# Editing a nanobody against a Thermoactinomyces Sm domain-containing protein

The surface this nanobody covers has three parts: a helix near the target's N-terminus, a strand near its C-terminus, and the tail that follows that strand. The target is an Sm domain-containing protein from Thermoactinomyces.

Target sequence: MNREQDQILSQLKEKGDTVKIYLVNGYQYQGKVNDFDKYTLSIEVDGEMFVISKKMVSTIEMSKPPEMF

Starting nanobody, 124 residues: QVQLQESGGGLVQAGGSLRLSCTVSGRIPSIGALGWFRQAAGKGREFVAAMIWGVDIMYHTDSVKGRFTISKDSAKNTMYLQMNSLKPEDTAVYYCAHLVYNVGSLRFLRVDNWGQGTQVTVSS

Predicted starting complex, target first:
């Protein structure tokens, strides 16, 4: 579970795509993944950095369509 | 070898809601992907939404964003598409699909297999 999530987080960081991260408490952040470690990720929203516990992440919605075929 | 069975289609008035189900037989790996496509009469199949099974990552195409929500129930090995605020333009056969996903590129490479489809008809 965490290995696959970290692989995707690494790609989101590298590509710089905007994503929406939904938290289990109902909060959401829309921005770019800046960095992550074993327990946390940081997301840049309008030039401000927010640190989020990975255990609080419910869902990540990608903003760009994946390339199809 | 996964098998896909859609259900939940039907006739609904514009503004209404439906929830489609896709029951999967067989094991879906954590990086496996499932998606919904639809095909209106006389048109090709178009992508609607997808999810990465084990990591709760999703994408919805722009025309359904805010109205449709993909989700799953891991215990039932079932994916859902909640469709709200339906429009006549949403009328189509909806297909569940098993997608090959590359985590290293964030790309869907191909559809491995399709379900049989379920008709959704939205009347004005």
């Amino acid at each position: 579970m965490n290995r696959e999530q970290d692989q995707i987080l690494s790609q989101l960081k590298e590509k710089g795509d905007t994503v929406k991260i939904y938290l289990v408490n109902g909060y959401q952040y829309q921005g770019k993944v800046n960095d992550f470690d074993k327990y946390t990720l940081s997301i840049e929203v309008d030039g401000e950095m927010f640190v989020i516990s990975k255990k609080m992440v419910s869902t990540i919605e990608m903003s760009k369509p994946p390339e199809m075929f | 070898q996964v098998q896909l069975q859609e259900s939940g289609g039907g006739l609904v008035q514009a503004g209404g809601s439906l929830r489609l189900s896709c029951t999967v037989s067989g094991r879906i790996p954590s990086i496996g992907a499932l998606g919904w496509f639809r095909q209106a009469a006389g048109k090709g199949r178009e992508f609607v939404a997808a999810m990465i099974w084990g990591v709760d990552i999703m994408y919805h195409t722009d025309s359904v964003k805010g109205r449709f929500t993909i989700s799953k129930d891991s215990a039932k090995n079932t994916m859902y598409l909640q469709m709200n605020s339906l429009k006549p333009e949403d009328t189509a056969v909806y297909y569940c699909a098993h997608l090959v996903y590359n985590v290293g590129s964030l790309r869907f490479l191909r559809v491995d297999n399709w379900g049989q489809g379920t008709q959704v008809t939205v009347s004005s």

Every structure and binding outcome here is a computer prediction, and none is measured. Residues are numbered sequentially along each chain, not by an antibody scheme. Each step makes one edit to the template, meaning the best binder so far. The starting nanobody has no reliably modelled position on the target.

## Step 1: I57V

Binder Ile57, in CDR2, has no dependable contacts to describe yet. With valine there, the nanobody is predicted to bind far more tightly, and it becomes the template.

The complex is now well defined, with Val57 against target Ile8 and Met62. Valine is one carbon smaller and probably fits better into this hydrophobic patch between helix and strand.

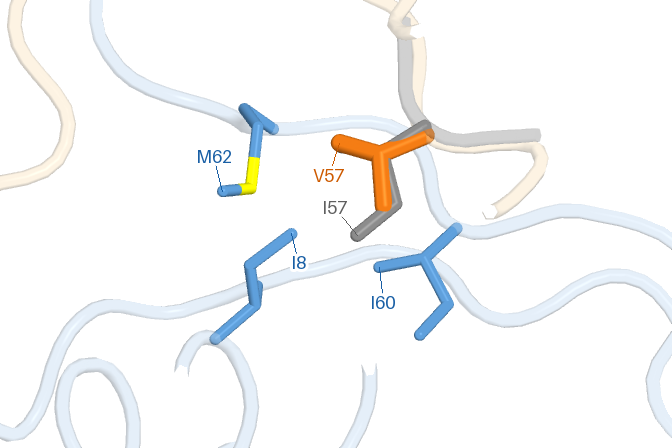
I57V beside target Ile8, Ile60 and Met62, with the old side chain gray, the new one orange and target residues blue. Each close-up shows one of several predicted models, with close polar atoms joined by dashes; the description keeps to bonds found in a majority of the models.

## Step 2: V103I

Binder Val103, in CDR3, rests on Gln7 and Ile8 of the target helix. Modelling suggests that with isoleucine the binder loses affinity, so valine stays.

The variant cannot be placed with confidence. The extra carbon may crowd the helix, though there are no contacts to confirm this.

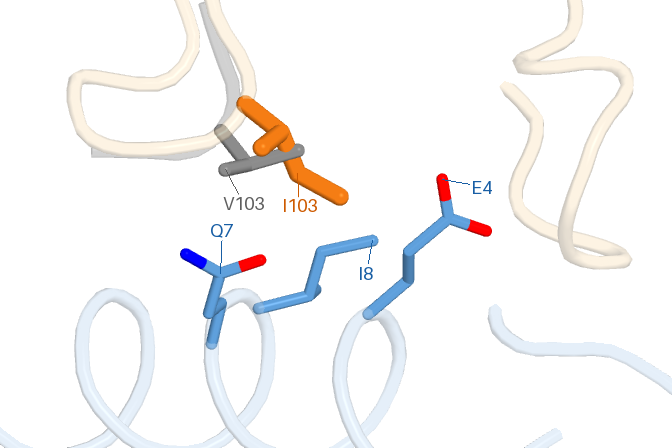
V103I with target Glu4, Gln7 and Ile8.

## Step 3: D56N

In CDR2, Asp56 lies against target Thr59 and shares a backbone hydrogen bond with target Ile60. With asparagine, predicted binding improves, and the edit is carried forward.

Asn56 keeps the backbone pairing and hydrogen-bonds to the backbone of target Ser58. Elsewhere, binder Phe108 gains contact with target Phe69. The likely advantage is that an amide can donate a hydrogen bond, which a carboxylate cannot.

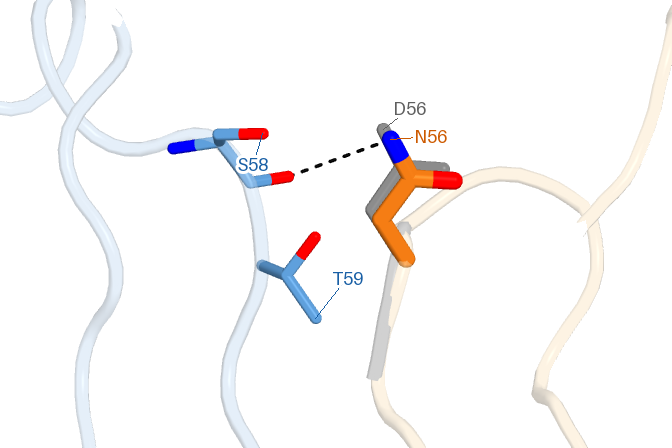
D56N with target Ser58 and Thr59.

## Step 4: N56G

Glycine removes the side chain of binder Asn56, which reaches the backbone of target Ser58. The model estimates that this diminishes binding, and the template is unchanged.

The main-chain bond to target Ile60 survives, but the Ser58 bond goes and nearby packing shifts. The missing bond, perhaps with added flexibility, plausibly explains the loss.

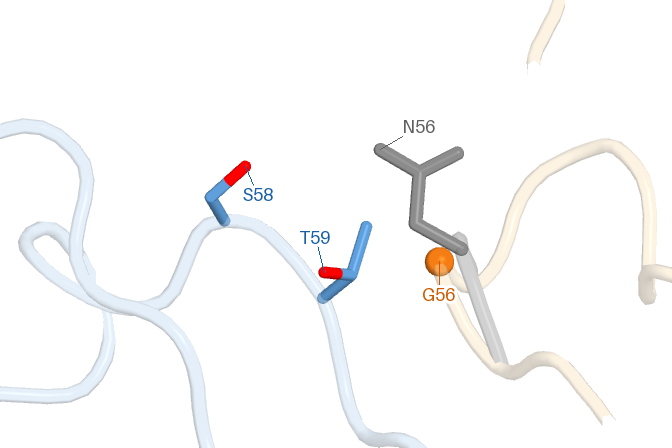
N56G next to target Ser58 and Thr59.

## Step 5: N56V

The same Asn56, bonded to target Ser58 and Ile60, now becomes valine. Relative to the template, the computed outcome is a large loss, so asparagine remains.

Val56 touches target Thr59 and still pairs with Ile60, but cannot bond to Ser58. Of the four residues seen here, only asparagine makes that bond, which suggests that it matters more than contact with Thr59.

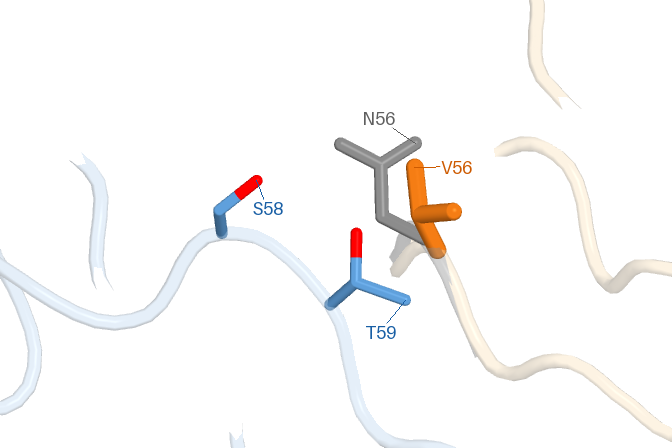
N56V near target Ser58 and Thr59.

## Step 6: V111I

Val111, in CDR3, leans on Phe69 at the end of the target's tail. With isoleucine, the binder is expected to bind about as well as the template, and the edit is not kept.

Ile111 meets the same ring, while binder Phe108 stops packing against it. The added carbon apparently brings no net benefit.

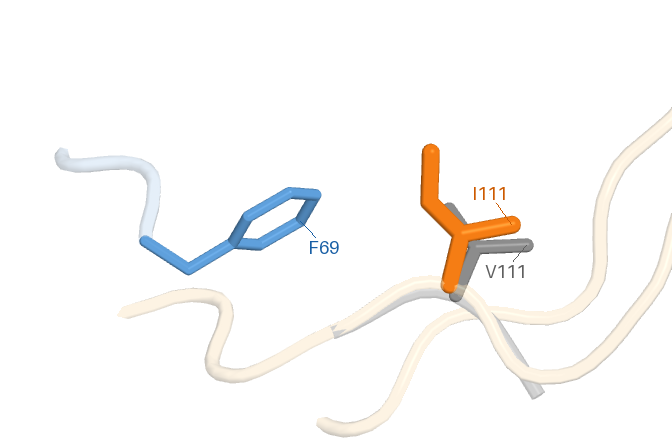
V111I with target Phe69.

## Step 7: S105Y

Ser105, in CDR3, only grazes target Gln11 and Lys15. Modelling suggests that tyrosine costs the binder affinity, so serine stays.

The much larger Tyr105 still only brushes those residues, and binder Phe108 loses its packing on target Phe69. That packing also vanishes without penalty in step 6, so the contacts do not clearly explain this result.

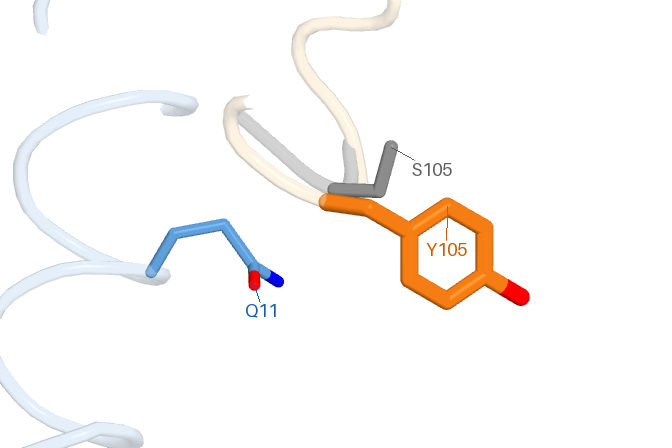
S105Y beside target Gln11.

## Step 8: G104L

The backbone of Gly104, in CDR3, hydrogen-bonds to target Gln11. With leucine, predicted binding suffers, and glycine is retained.

Leu104 makes the same bond, so the contacts offer no explanation. The loop may need a backbone shape that glycine adopts more easily.

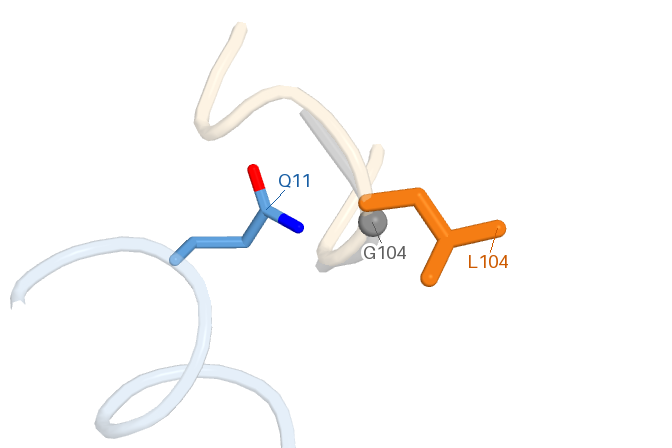
G104L with target Gln11.

## Step 9: F108W

Phe108, in CDR3, nestles among target Pro66, Met68 and Phe69, and its backbone pairs with those of target Glu67 and Phe69. The model estimates that tryptophan greatly diminishes binding, and the edit is dropped.

No trustworthy complex emerges. The larger indole probably cannot fit against the tail while the backbone bonds stay aligned.

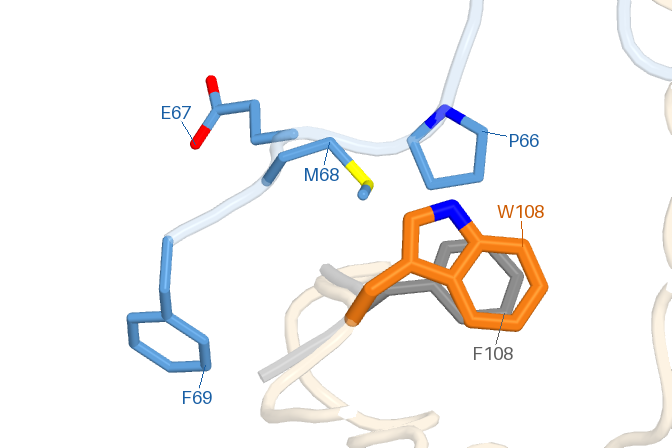
F108W among target Pro66, Glu67, Met68 and Phe69.

## Step 10: R110V

Arg110, in CDR3, makes only glancing contact with target Phe69. For valine, the predicted outcome is a large loss against the template, so arginine stays.

The binder's placement becomes uncertain, which so light a contact does not explain. Arginine may help to hold CDR3 in shape, or its charge may suit the acidic tail.

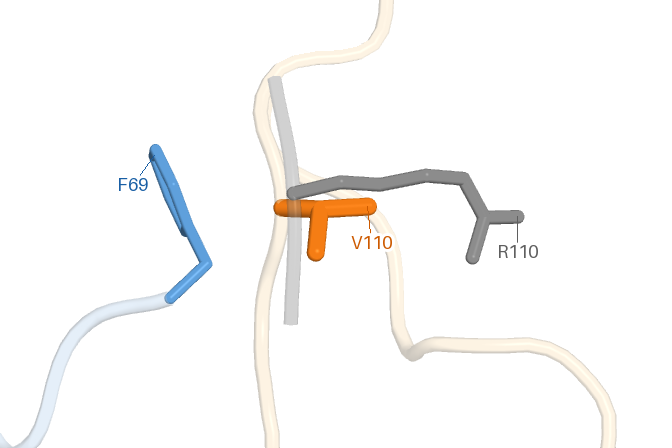
R110V laid onto the template's pose, near target Phe69.

## Step 11: L106Q

Leu106, in CDR3, sits against Ile8, Gln11, Leu12 and Lys15 along the target helix. With glutamine, the nanobody is predicted to bind far more loosely, and the template stands.

The model no longer settles on a binding position. A polar amide is probably a poor match for a surface of aliphatic side chains and the carbon stems of polar ones.

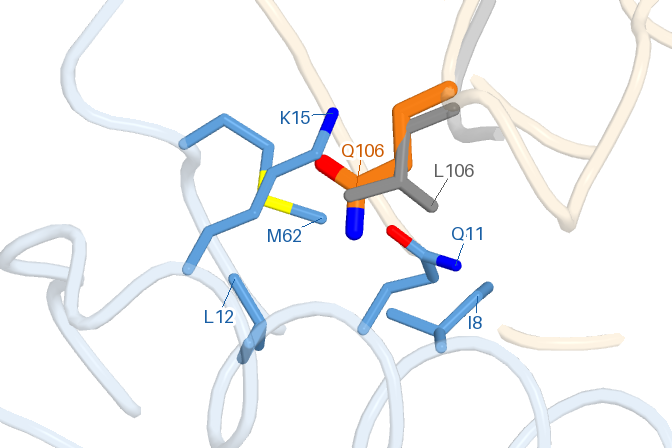
L106Q with target Ile8, Gln11, Leu12, Lys15 and Met62.

## Step 12: S30Y

Ser30, in CDR1, hydrogen-bonds to target Glu4. Modelling suggests that with tyrosine the binder roughly retains its affinity, and the template keeps serine.

Tyr30 bonds to target Asn2 instead and lies against both Asn2 and Glu4, while binder Val55 trades target Glu4 for Ile8. These exchanges at the interface's edge seem to cancel out.

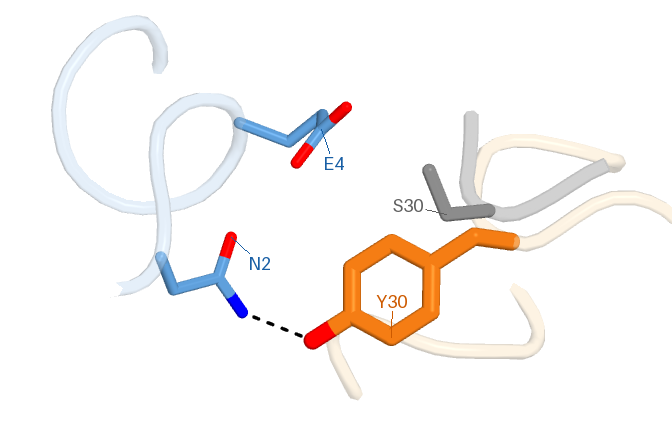
S30Y with target Asn2 and Glu4.

## Step 13: L106Y

Binder Leu106, still against target Ile8, Gln11, Leu12 and Lys15, now becomes tyrosine. Computed binding suffers badly, so leucine remains.

Again there is no dependable complex. Taken with glutamine, this suggests that the site needs a side chain that is both nonpolar and moderate in size.

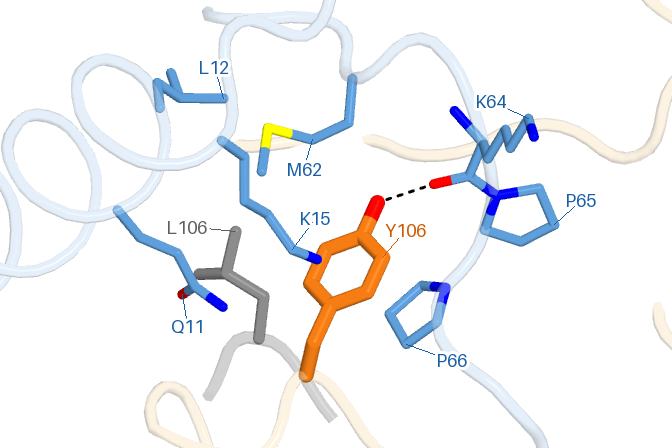
L106Y with target Gln11, Leu12, Lys15, Met62 and Lys64 through Pro66.

## Step 14: V111M

Methionine replaces binder Val111, which touches target Phe69. The model estimates that this boosts binding, and the variant becomes the template.

Met111 keeps the same partner, while binder Val103 gains contact with target Glu4 and binder Ile31 loses it. The contacts give no clear cause, but a long, flexible side chain may mould to the ring better than β-branched valine or isoleucine.

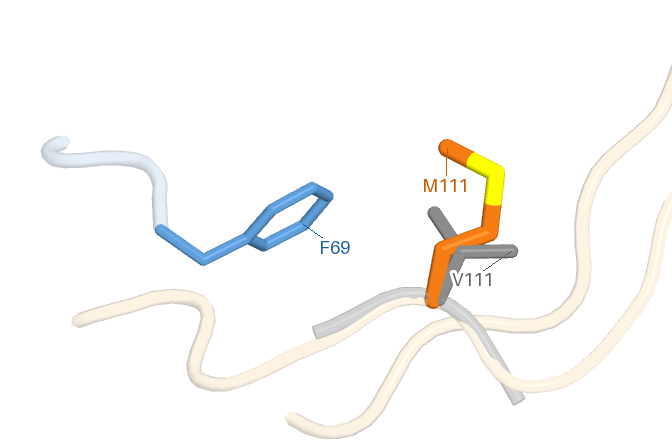
V111M beside target Phe69.

## Step 15: V103I

In the current template, binder Val103 touches target Glu4, Gln7 and Ile8. The predicted outcome for isoleucine is a loss, so valine is kept.

This time the complex stays well defined. Ile103 meets the same residues, but binder Leu106 loses contact with target Met62. The extra bulk may nudge CDR3 out of position, which would also fit step 2.

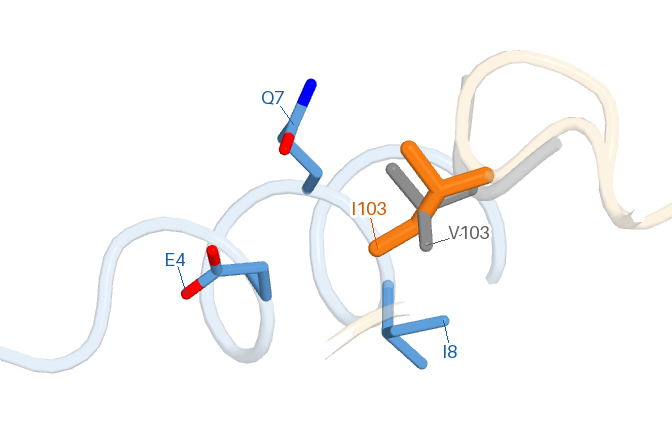
V103I alongside target Glu4, Gln7 and Ile8.

## Step 16: Y101F

Tyr101, in CDR3, just reaches target Met62, and phenylalanine removes its hydroxyl. This binder is predicted to bind far more loosely, and the edit is set aside.

Phe101 has no consistent target contact. Binder Phe47, Val55 and Val103 lose contacts, while binder Ile31 and Tyr59 gain some. The hydroxyl may organize the nanobody's own loops, though the contacts do not establish this.

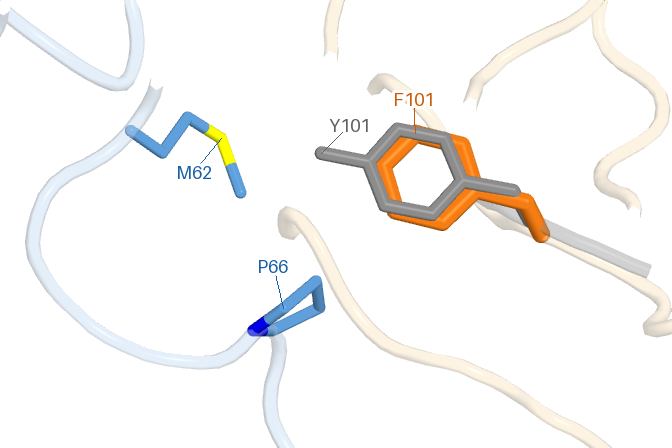
Y101F near target Met62 and Pro66.

## I57V, D56N and V111M together

The best design is the template from step 14. It carries these three edits and is predicted to bind far better than the starting nanobody, with a confidently modelled interface.

Final sequence: QVQLQESGGGLVQAGGSLRLSCTVSGRIPSIGALGWFRQAAGKGREFVAAMIWGVNVMYHTDSVKGRFTISKDSAKNTMYLQMNSLKPEDTAVYYCAHLVYNVGSLRFLRMDNWGQGTQVTVSS

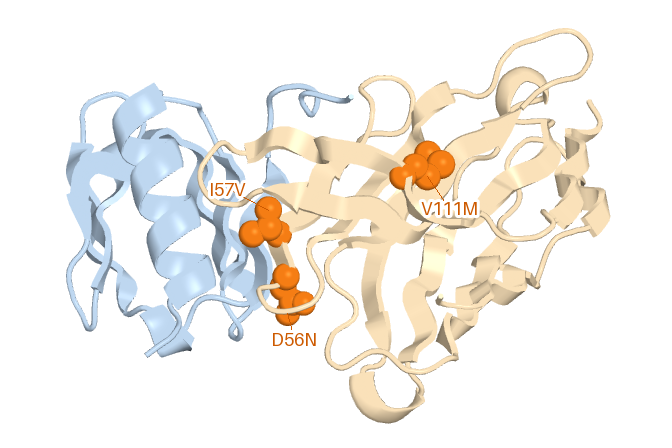
The whole final complex, with the target pale blue, the binder pale orange, and the side chains from I57V, D56N and V111M as orange spheres.

## What this target wants from a binder

Along the target strand, the predictions favor backbone pairing through binder Asn56 and Met58. They prefer an amide at position 56 that can reach the backbone of target Ser58, and a compact valine at 57 against target Ile8 and Met62.

On the target helix, they favor closely fitted aliphatic side chains at binder Val103 and Leu106, joined by small Gly104 and Ser105. At the tail, they favor binder Phe108 for packing and backbone bonds, and flexible Met111 against target Phe69. Binder Arg107 adds a salt bridge to target Glu67, and framework Phe37 and Phe47 meet target Met68 and Pro66, though no edit tests these positions.

The predictions argue against extra bulk at binder positions 103 to 106 and 108, a polar side chain at 106, and removal of the amide at 56. They also favor keeping binder Tyr101 and Arg110, which show that a residue can matter greatly while hardly touching the target.